# Refining a minibinder against Csm2

The target is the type III-A CRISPR-associated protein Csm2 from Catenibacterium mitsuokai.

Target sequence: MKSDMEYAEEVIKSLITFGGKWGNVKGLLTVSQIRNILAMSADIYNSVLESSTENLSEDLLDRISYLTVRLYYEAGRNQLVKKFIEKAKLIEKLKNAKTKKDYVDYYHYMEALVAFHRYYGGKDQ

Starting binder: DQEFEDLYQQVSDGMENVLNMSKAMYKAGNATEEDLDELKEVIEIAISLAKDLADYVREAIEANQ

Backbone model:
């Protein structure tokens, strides 16, 4: 099975078209769009790190649930954001996040997506 | 309006990708069915972005009424 880091790289490469067989194509997903999602995730991440228990409180679970609502909203407004959220399986990962480890793993996955986006996409900026 | 400018640029880039890929495939004359499916996906993304832009414009007009 692929690790989250291997999967994140594949997701970003599939979303950023460069050096293709049929010539150079421009990457369409913007840095600001992916950073916005990371920023929304970071607010909860800080609270999760302070959790004294491995199972997340109902308050934190409610905040994670609200984050999924925000992701659906952003996906409805932009087709590229929609494809990113779907290919990266962000909503699925968030709905399955019940423990501190689950959310920390989600957050590091988001960081990897941002890092790979900069690595593969930053060449055209 | 940054959101408008981002979406405008994405539509522009998407259409450019469609045209560049189409021209390259036409000149080469050896695109496979898989290659053509990839082009169709690029086209669908560009169309969807253009529709997102139209929706953005409609919402802006309605907000001023």
């Amino acid at each position: 099975m692929k690790s989250d880091m291997e999967y994140a790289e594949e997701v970003i490469k599939s979303l950023i078209t460069f050096g293709g067989k049929w010539g150079n194509v421009k990457g369409l997903l913007t840095v600001s769009q992916i950073r916005n999602i990371l920023a929304m995730s970071a607010d909860i991440y800080n609270s999760v790190l302070e959790s004294s228990t491995e199972n997340l409180s109902e308050d934190l679970l409610d905040r994670i649930s609200y984050l999924t609502v925000r992701l659906y909203y952003e996906a409805g407004r932009n087709q590229l954001v929609k494809k990113f959220i779907e290919k990266a399986k962000l909503i699925e990962k968030l709905k399955n996040a019940k423990t501190k480890k689950d959310y920390v793993d989600y957050y590091h996955y988001m960081e990897a997506l941002v890092a790979f986006h900069r690595y593969y996409g930053g060449k055209d900026q | 309006d940054q959101e408008f400018e981002d979406l405008y640029q994405q539509v522009s880039d998407g259409m450019e990708n469609v045209l560049n890929m189409s021209k390259a495939m036409y000149k080469a004359g050896n695109a496979t069915e898989e290659d053509l499916d990839e082009l169709k996906e690029v086209i669908e993304i560009a169309i969807s972005l253009a529709k997102d832009l139209a929706d953005y414009v409609r919402e802006a007009i309605e907000a001023n009424q």

All structures here are computed predictions, and each outcome comes from scoring the modelled interface, not from measurement.

## Round 1: Leu36 to Ile

The starting binder serves as the current lead. Its Leu36, in helix 2, has no consistent contact with the target and becomes Ile. Predicted affinity is essentially unchanged, so the substitution is dropped. Ile36 finds no partner either, which probably explains why reshaping this side chain matters little.

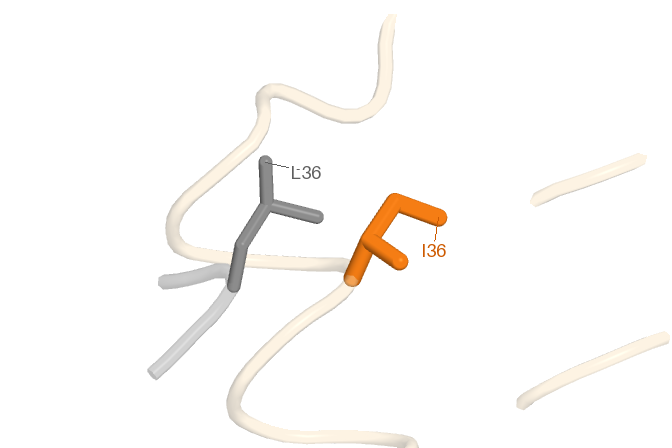
Leu36 to Ile, with the old side chain gray and the new one orange; target residues, blue in close-ups, are too distant to appear here. The close-ups each come from a single predicted structure, whose polar contacts are dashed; a bond that most other predictions lack is treated as absent in the text.

## Round 2: Ala24 to Tyr and Asp35 to Ile

Binder Ala24, in helix 1, rests against target Trp22. Binder Asp35, in helix 2, touches and hydrogen-bonds to the same tryptophan and forms a salt bridge with target Lys21. With Tyr and Ile in their places, predicted affinity decreases, and the current lead stands.

The variant cannot be placed reliably on the target. Isoleucine can make neither of the aspartate's polar interactions, and tyrosine might crowd the tryptophan, but the two effects cannot be separated.

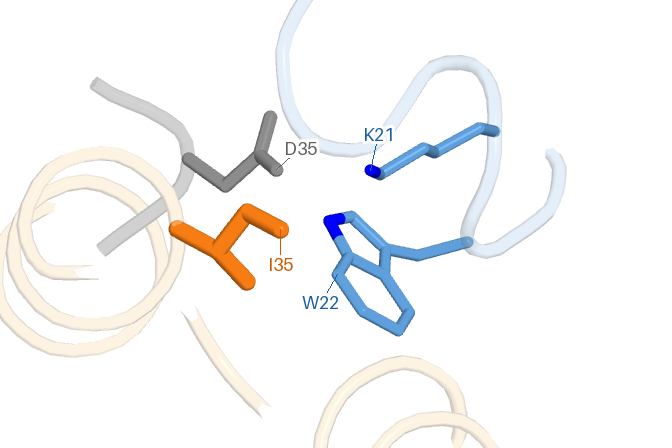
Asp35 to Ile, with target Lys21 and Trp22.

## Round 3: Asp13 to Glu

Binder Asp13, in helix 1, lies against target Lys26 and Leu28 and pairs with the lysine's charge. Lengthening it to Glu leaves the design about level by the score, so Asp stays.

Glu13 only grazes target Gly27 and Leu28, while binder Asp6 gains packing and a hydrogen bond with target Thr30. Either the lost contacts contribute little or the new ones compensate.

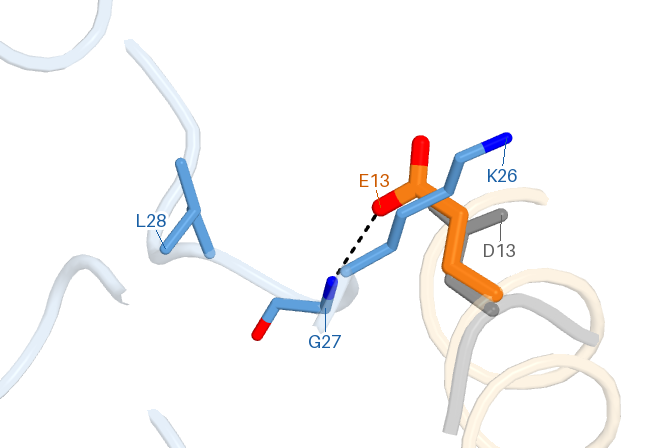
Asp13 to Glu, with target Lys26, Gly27 and Leu28.

## Round 4: Asn17 to Gln and Ser48 to Glu

Binder Asn17, in helix 1, touches target Val25 and hydrogen-bonds to the backbone of target Lys26. Binder Ser48, in helix 2, meets target Gln79. Substituting Gln and Glu hardly moves predicted affinity, and neither is kept.

Gln17 loses the hydrogen bond and merely brushes target Phe18, Gly19, Gly23 and Val25, while Glu48 still meets Gln79. Other contacts shift, with binder Asp6 again engaging target Thr30, so gains may offset losses.

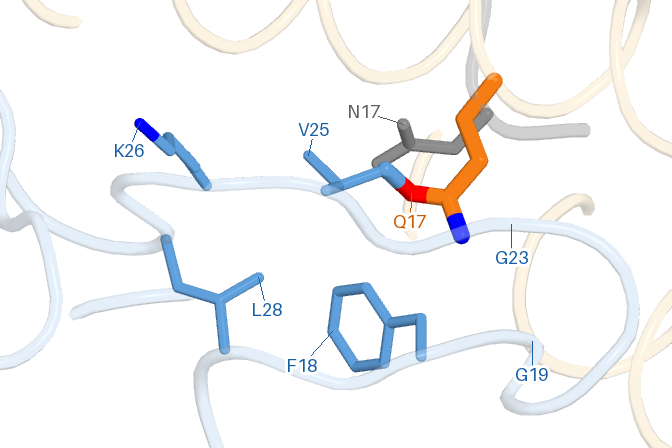
Asn17 to Gln, with target Phe18, Gly19, Gly23, Val25, Lys26 and Leu28.

## Round 5: Ala31 to Val

Ala31, in the loop between the binder's helices, leans on target Trp22. The Val variant is comparable by the score and is set aside. Val31 touches the same tryptophan, and binder Asp6 comes against target Thr30, but the extra nonpolar bulk apparently adds little.

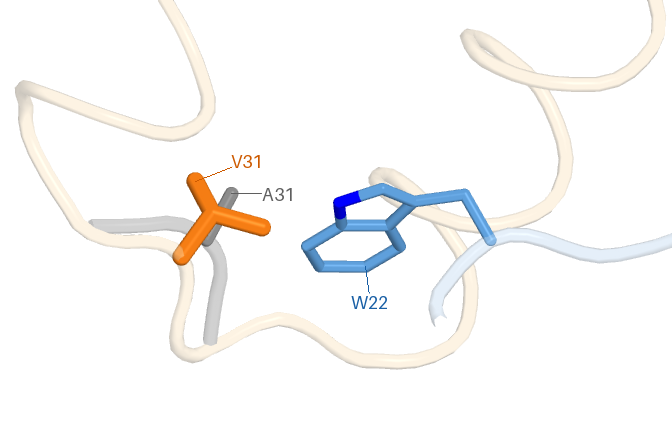
Ala31 to Val beside target Trp22.

## Round 6: Glu5 to Arg and Gly14 to Ala

In the binder's first helix, Glu5 has no regular target partner and Gly14 just reaches target Leu28. They become Arg and Ala. Predicted affinity holds steady, and the current lead remains.

Neither new residue contacts the target consistently. Binder Asp13 loses its packing with target Leu28, and binder Asn17 its hydrogen bond to the target backbone. Alanine generally suits helices better than glycine, but no net benefit appears here.

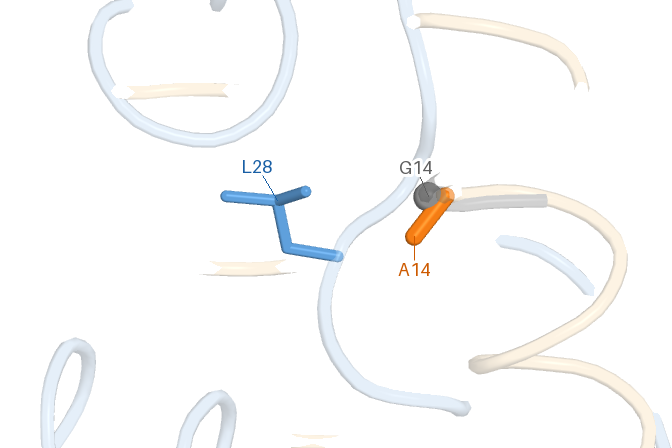
Gly14 to Ala near target Leu28.

## Round 7: Gln10 to Met

Binder Gln10, in helix 1, hydrogen-bonds to the target's Gln33, Asn78 and Leu28 backbone, and also touches target Leu80. The Met variant is inferior by the score and is discarded.

Its position on the target is uncertain. Methionine is similar to glutamine in size but lacks the amide, so the likely cost is leaving polar target groups without hydrogen-bond partners.

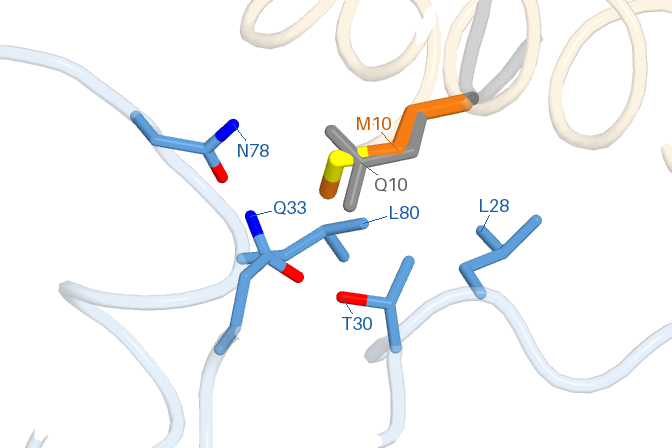
Gln10 to Met, overlaid on the current lead's pose, with target Leu28, Thr30, Gln33, Asn78 and Leu80.

## Round 8: Gln10 to Tyr and Ile45 to Gln

The binder's hydrogen-bonding Gln10 becomes Tyr, while its Ile45, in helix 2 against target Lys83, becomes Gln. Predicted affinity decreases, so both original residues stay.

No dependable arrangement of the complex emerges. A bulky ring probably cannot reproduce the amide's bonding geometry, although the loss of nonpolar surface at position 45 could also contribute.

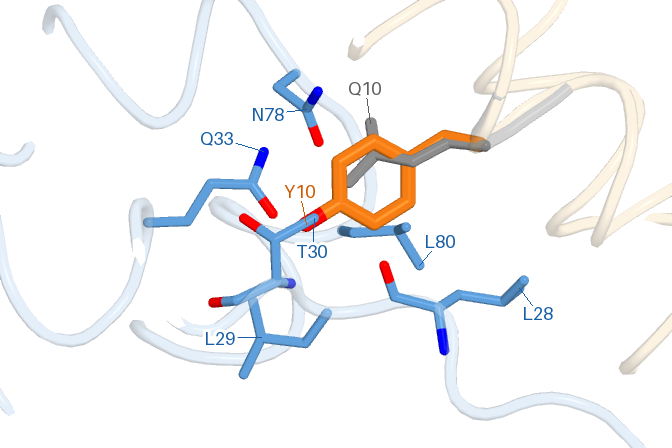
Gln10 to Tyr, overlaid on the current lead's pose, with target residues including Leu28, Gln33, Asn78 and Leu80.

## Round 9: Asn30 to Asp

Asn30, in the binder's loop, has only glancing contact with target Trp22. Changing it to Asp makes no appreciable difference to predicted affinity, and Asn is retained. Asp30 is equally peripheral, and its charge seems to find no partner.

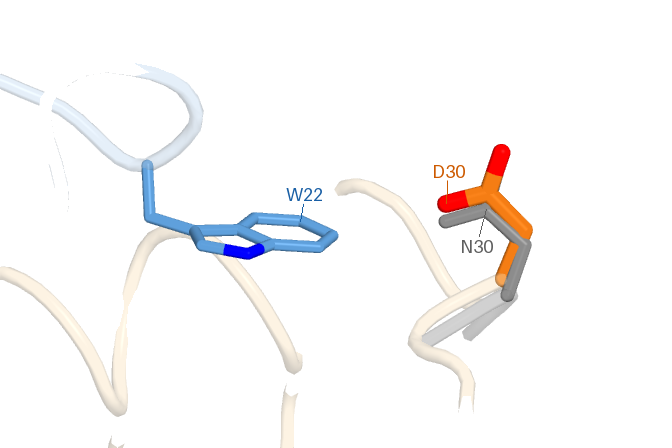
Asn30 to Asp near target Trp22.

## Round 10: Asn30 to Gly

The same binder residue, at the fringe of target Trp22, now loses its side chain. The result is roughly a tie by the score, leaving the current lead in place.

Gly30 still skims the tryptophan. Elsewhere, binder Asp6 engages target Thr30 and binder Met21 leaves target Val25. Together, both substitutions at position 30 suggest that its side chain contributes little.

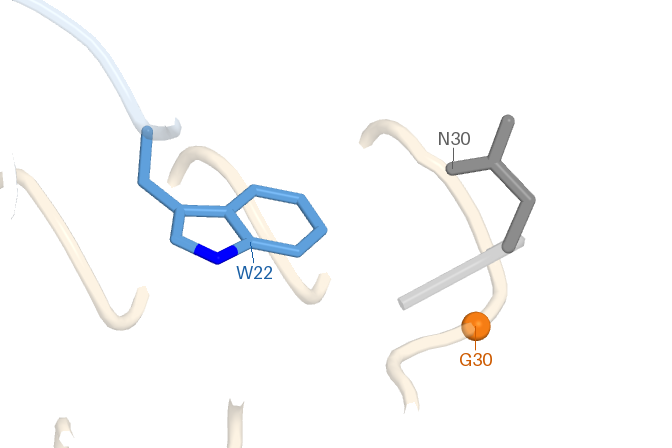
Asn30 to Gly near target Trp22.

## Round 11: Asp6 to Arg

Binder Asp6, in helix 1, lightly touches target Ser32. With Arg here, the design is inferior by the score and is not carried forward.

The prediction gives no trustworthy placement. Since Asp6 hydrogen-bonds to target Thr30 in several other variants, this spot may suit a short acceptor better than a long, positive side chain.

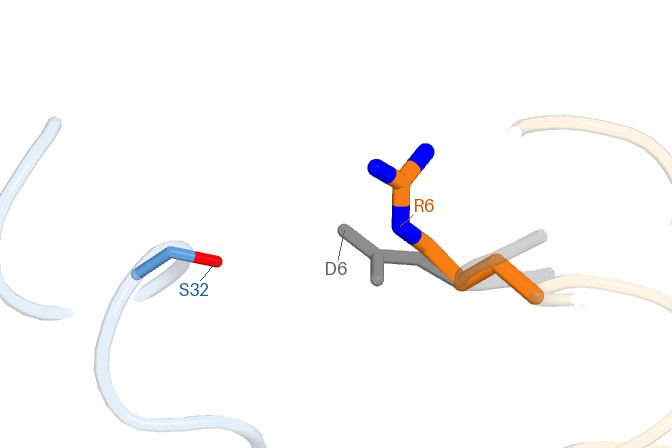
Asp6 to Arg beside target Ser32.

## Round 12: Ile45 to Leu and Ala60 to Val

In the binder's second helix, Ile45 contacts target Lys83 and Ala60 has no stable target contact. With Leu and Val, predicted affinity stays about the same, and neither is adopted.

Leu45 reaches target Leu80 as well as Lys83, Val60 remains uninvolved, and binder Asp6 touches target Thr30. Added contacts evidently need not improve a design.

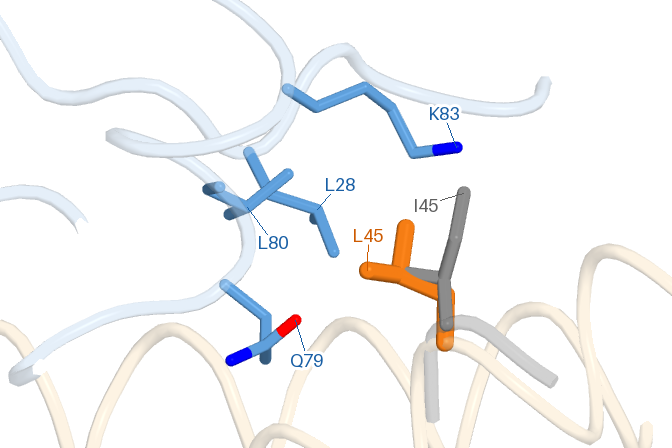
Ile45 to Leu, with target Leu28, Gln79, Leu80 and Lys83.

## Round 13: Gln10 to Lys

Lys replaces binder Gln10, the link between the target's Leu28 backbone, Gln33 and Asn78. Predicted affinity decreases, and Gln stays.

The variant's binding mode is unresolved. Lysine donates hydrogen bonds but cannot accept them, and its charge is costly to bury. All three replacements point to a need for glutamine's neutral amide.

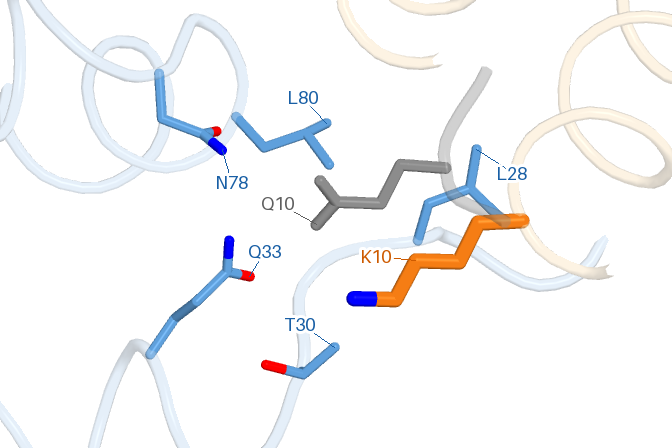
Gln10 to Lys, with target Leu28, Thr30, Gln33, Asn78 and Leu80.

## Round 14: Ala24 to Met

Binder Ala24, against target Trp22, grows to Met. The score scarcely distinguishes the two designs, so Ala remains. Met24 keeps the same partner and adds none, suggesting that a longer, flexible side chain fits here without helping.

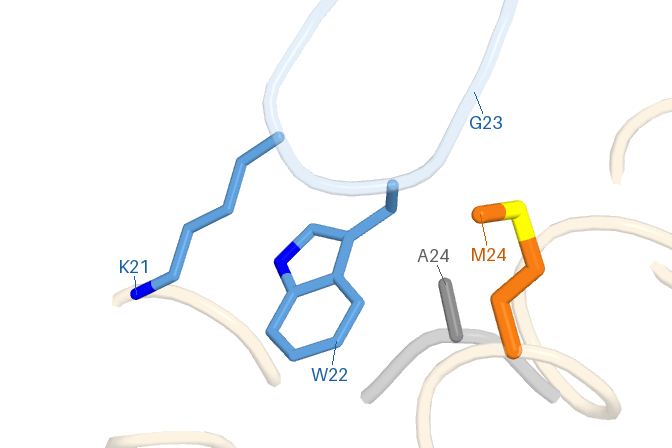
Ala24 to Met, with target Lys21, Trp22 and Gly23.

## Round 15: Leu49 to Asp

Binder Leu49, in helix 2, makes a hydrophobic contact with target Leu80. The Asp variant proves inferior by the score and is rejected.

Its contacts cannot be read with confidence. A short, charged side chain probably gives up the leucine packing and pays for shedding water beside a nonpolar surface.

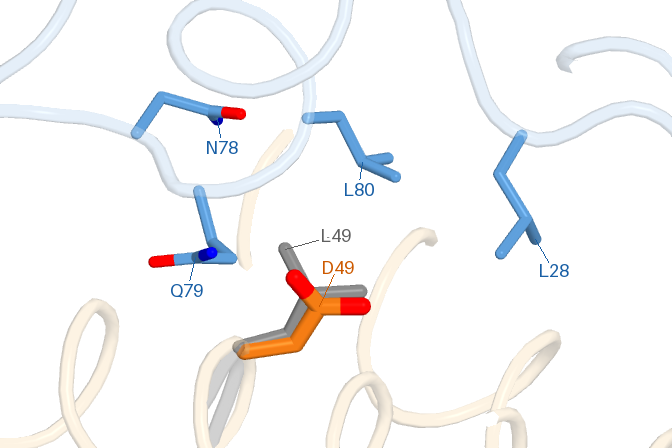
Leu49 to Asp, overlaid on the current lead's pose, with target Leu28, Asn78, Gln79 and Leu80.

## Round 16: Gln9 to Tyr and Ala31 to Pro

Binder Gln9, in helix 1, lacks a consistent target partner, while the loop's Ala31 rests on target Trp22. With Tyr and Pro, predicted affinity increases, and this variant becomes the current lead.

Tyr9 also lacks a partner, and Pro31 keeps the tryptophan contact, so the contacts do not explain the gain. Proline may stiffen the loop, but neither substitution can be credited alone.

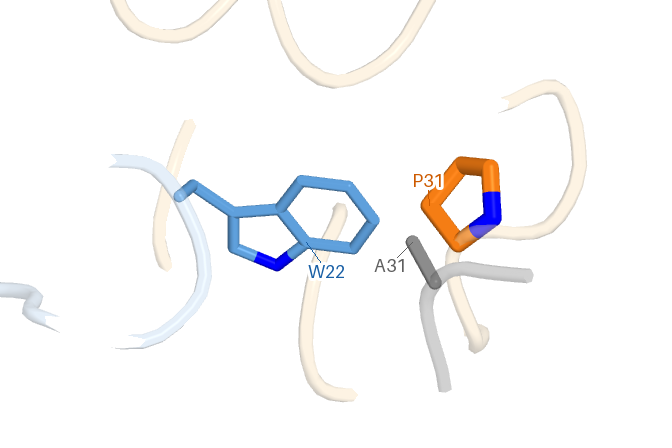
Ala31 to Pro beside target Trp22.

## Round 17: Asp13 to Ala

In the current lead, Asp13 still touches target Leu28 and Lys26, forming a salt bridge with the latter. Trimming it to Ala brings a large increase in predicted affinity, and the substitution is kept.

Ala13 retains only the packing with Lys26. Binder Tyr9, one helical turn away, now settles against target Leu28 and Thr30 and hydrogen-bonds to the backbone of target Gly27. Meanwhile, binder Gln10 loses contact with target Leu80, and target Lys83 loses its salt bridge to binder Glu41 and its packing with binder Ile45.

Small, neutral alanine plausibly makes room for the tyrosine. Glu13 also gave up the salt bridge, without a gain, but it was larger, still charged and tested without Tyr9.

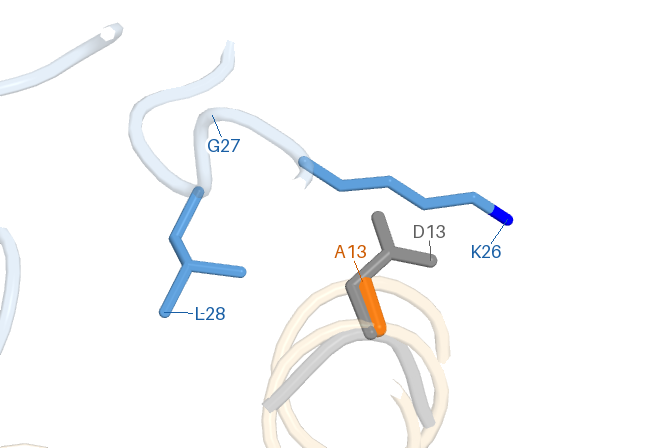
Asp13 to Ala, with target Lys26, Gly27 and Leu28.

## Round 18: Ser48 to Ala

Binder Ser48, against target Gln79, loses its hydroxyl to become Ala. The variant is superior by the score and takes over as the current lead.

Ala48 has the same partner, so the contacts offer no clear explanation. Alanine may stabilize the helix or pack more easily without a polar group. That would fit the lack of gain with Glu48, although that substitution was not tested alone.

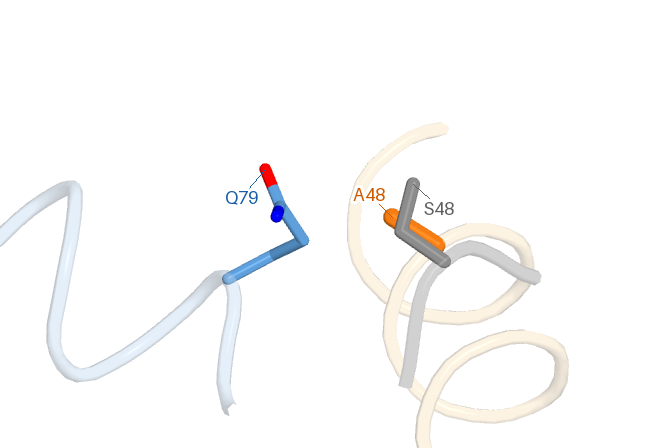
Ser48 to Ala beside target Gln79.

## What the predictions favor against Csm2

The best design combines Gln9 to Tyr, Asp13 to Ala, Ala31 to Pro and Ser48 to Ala. It is far superior to the start by the score, and its interface is confidently predicted.

Final binder: DQEFEDLYYQVSAGMENVLNMSKAMYKAGNPTEEDLDELKEVIEIAIALAKDLADYVREAIEANQ

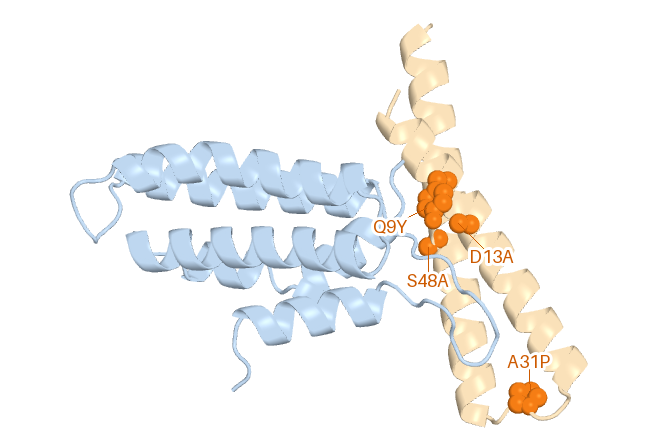
The final complex, with the target pale blue, the binder pale orange and the substituted side chains as orange spheres.

The predictions favor glutamine at binder position 10, hydrogen-bonding to the target's Leu28 backbone, Gln33 and Asn78, and hydrophobic Leu49 against target Leu80. They also favor alanine at binder positions 13 and 48, with aromatic Tyr9 lying over target Leu28 and Thr30.

Target Trp22 is held by the binder's nonpolar Ala24, Met25, Ala28 and Pro31, while binder Asp35 bonds to both it and target Lys21. Other acidic binder residues complete the modelled interface: Asp6 meets target Thr30 and Ser32, Glu16 meets Lys26, Asp52 meets the Gln79 backbone, and Glu3 and Glu59 meet Arg77. Most of these were not tested individually.

The predictions disfavor replacing binder Gln10, placing Arg at position 6 or Asp at 49, and combining Tyr24 with Ile35. Simply adding bulk near target Trp22 brings no predicted gain, and a salt bridge can be worth surrendering when a smaller residue appears to let its neighbor reach the target.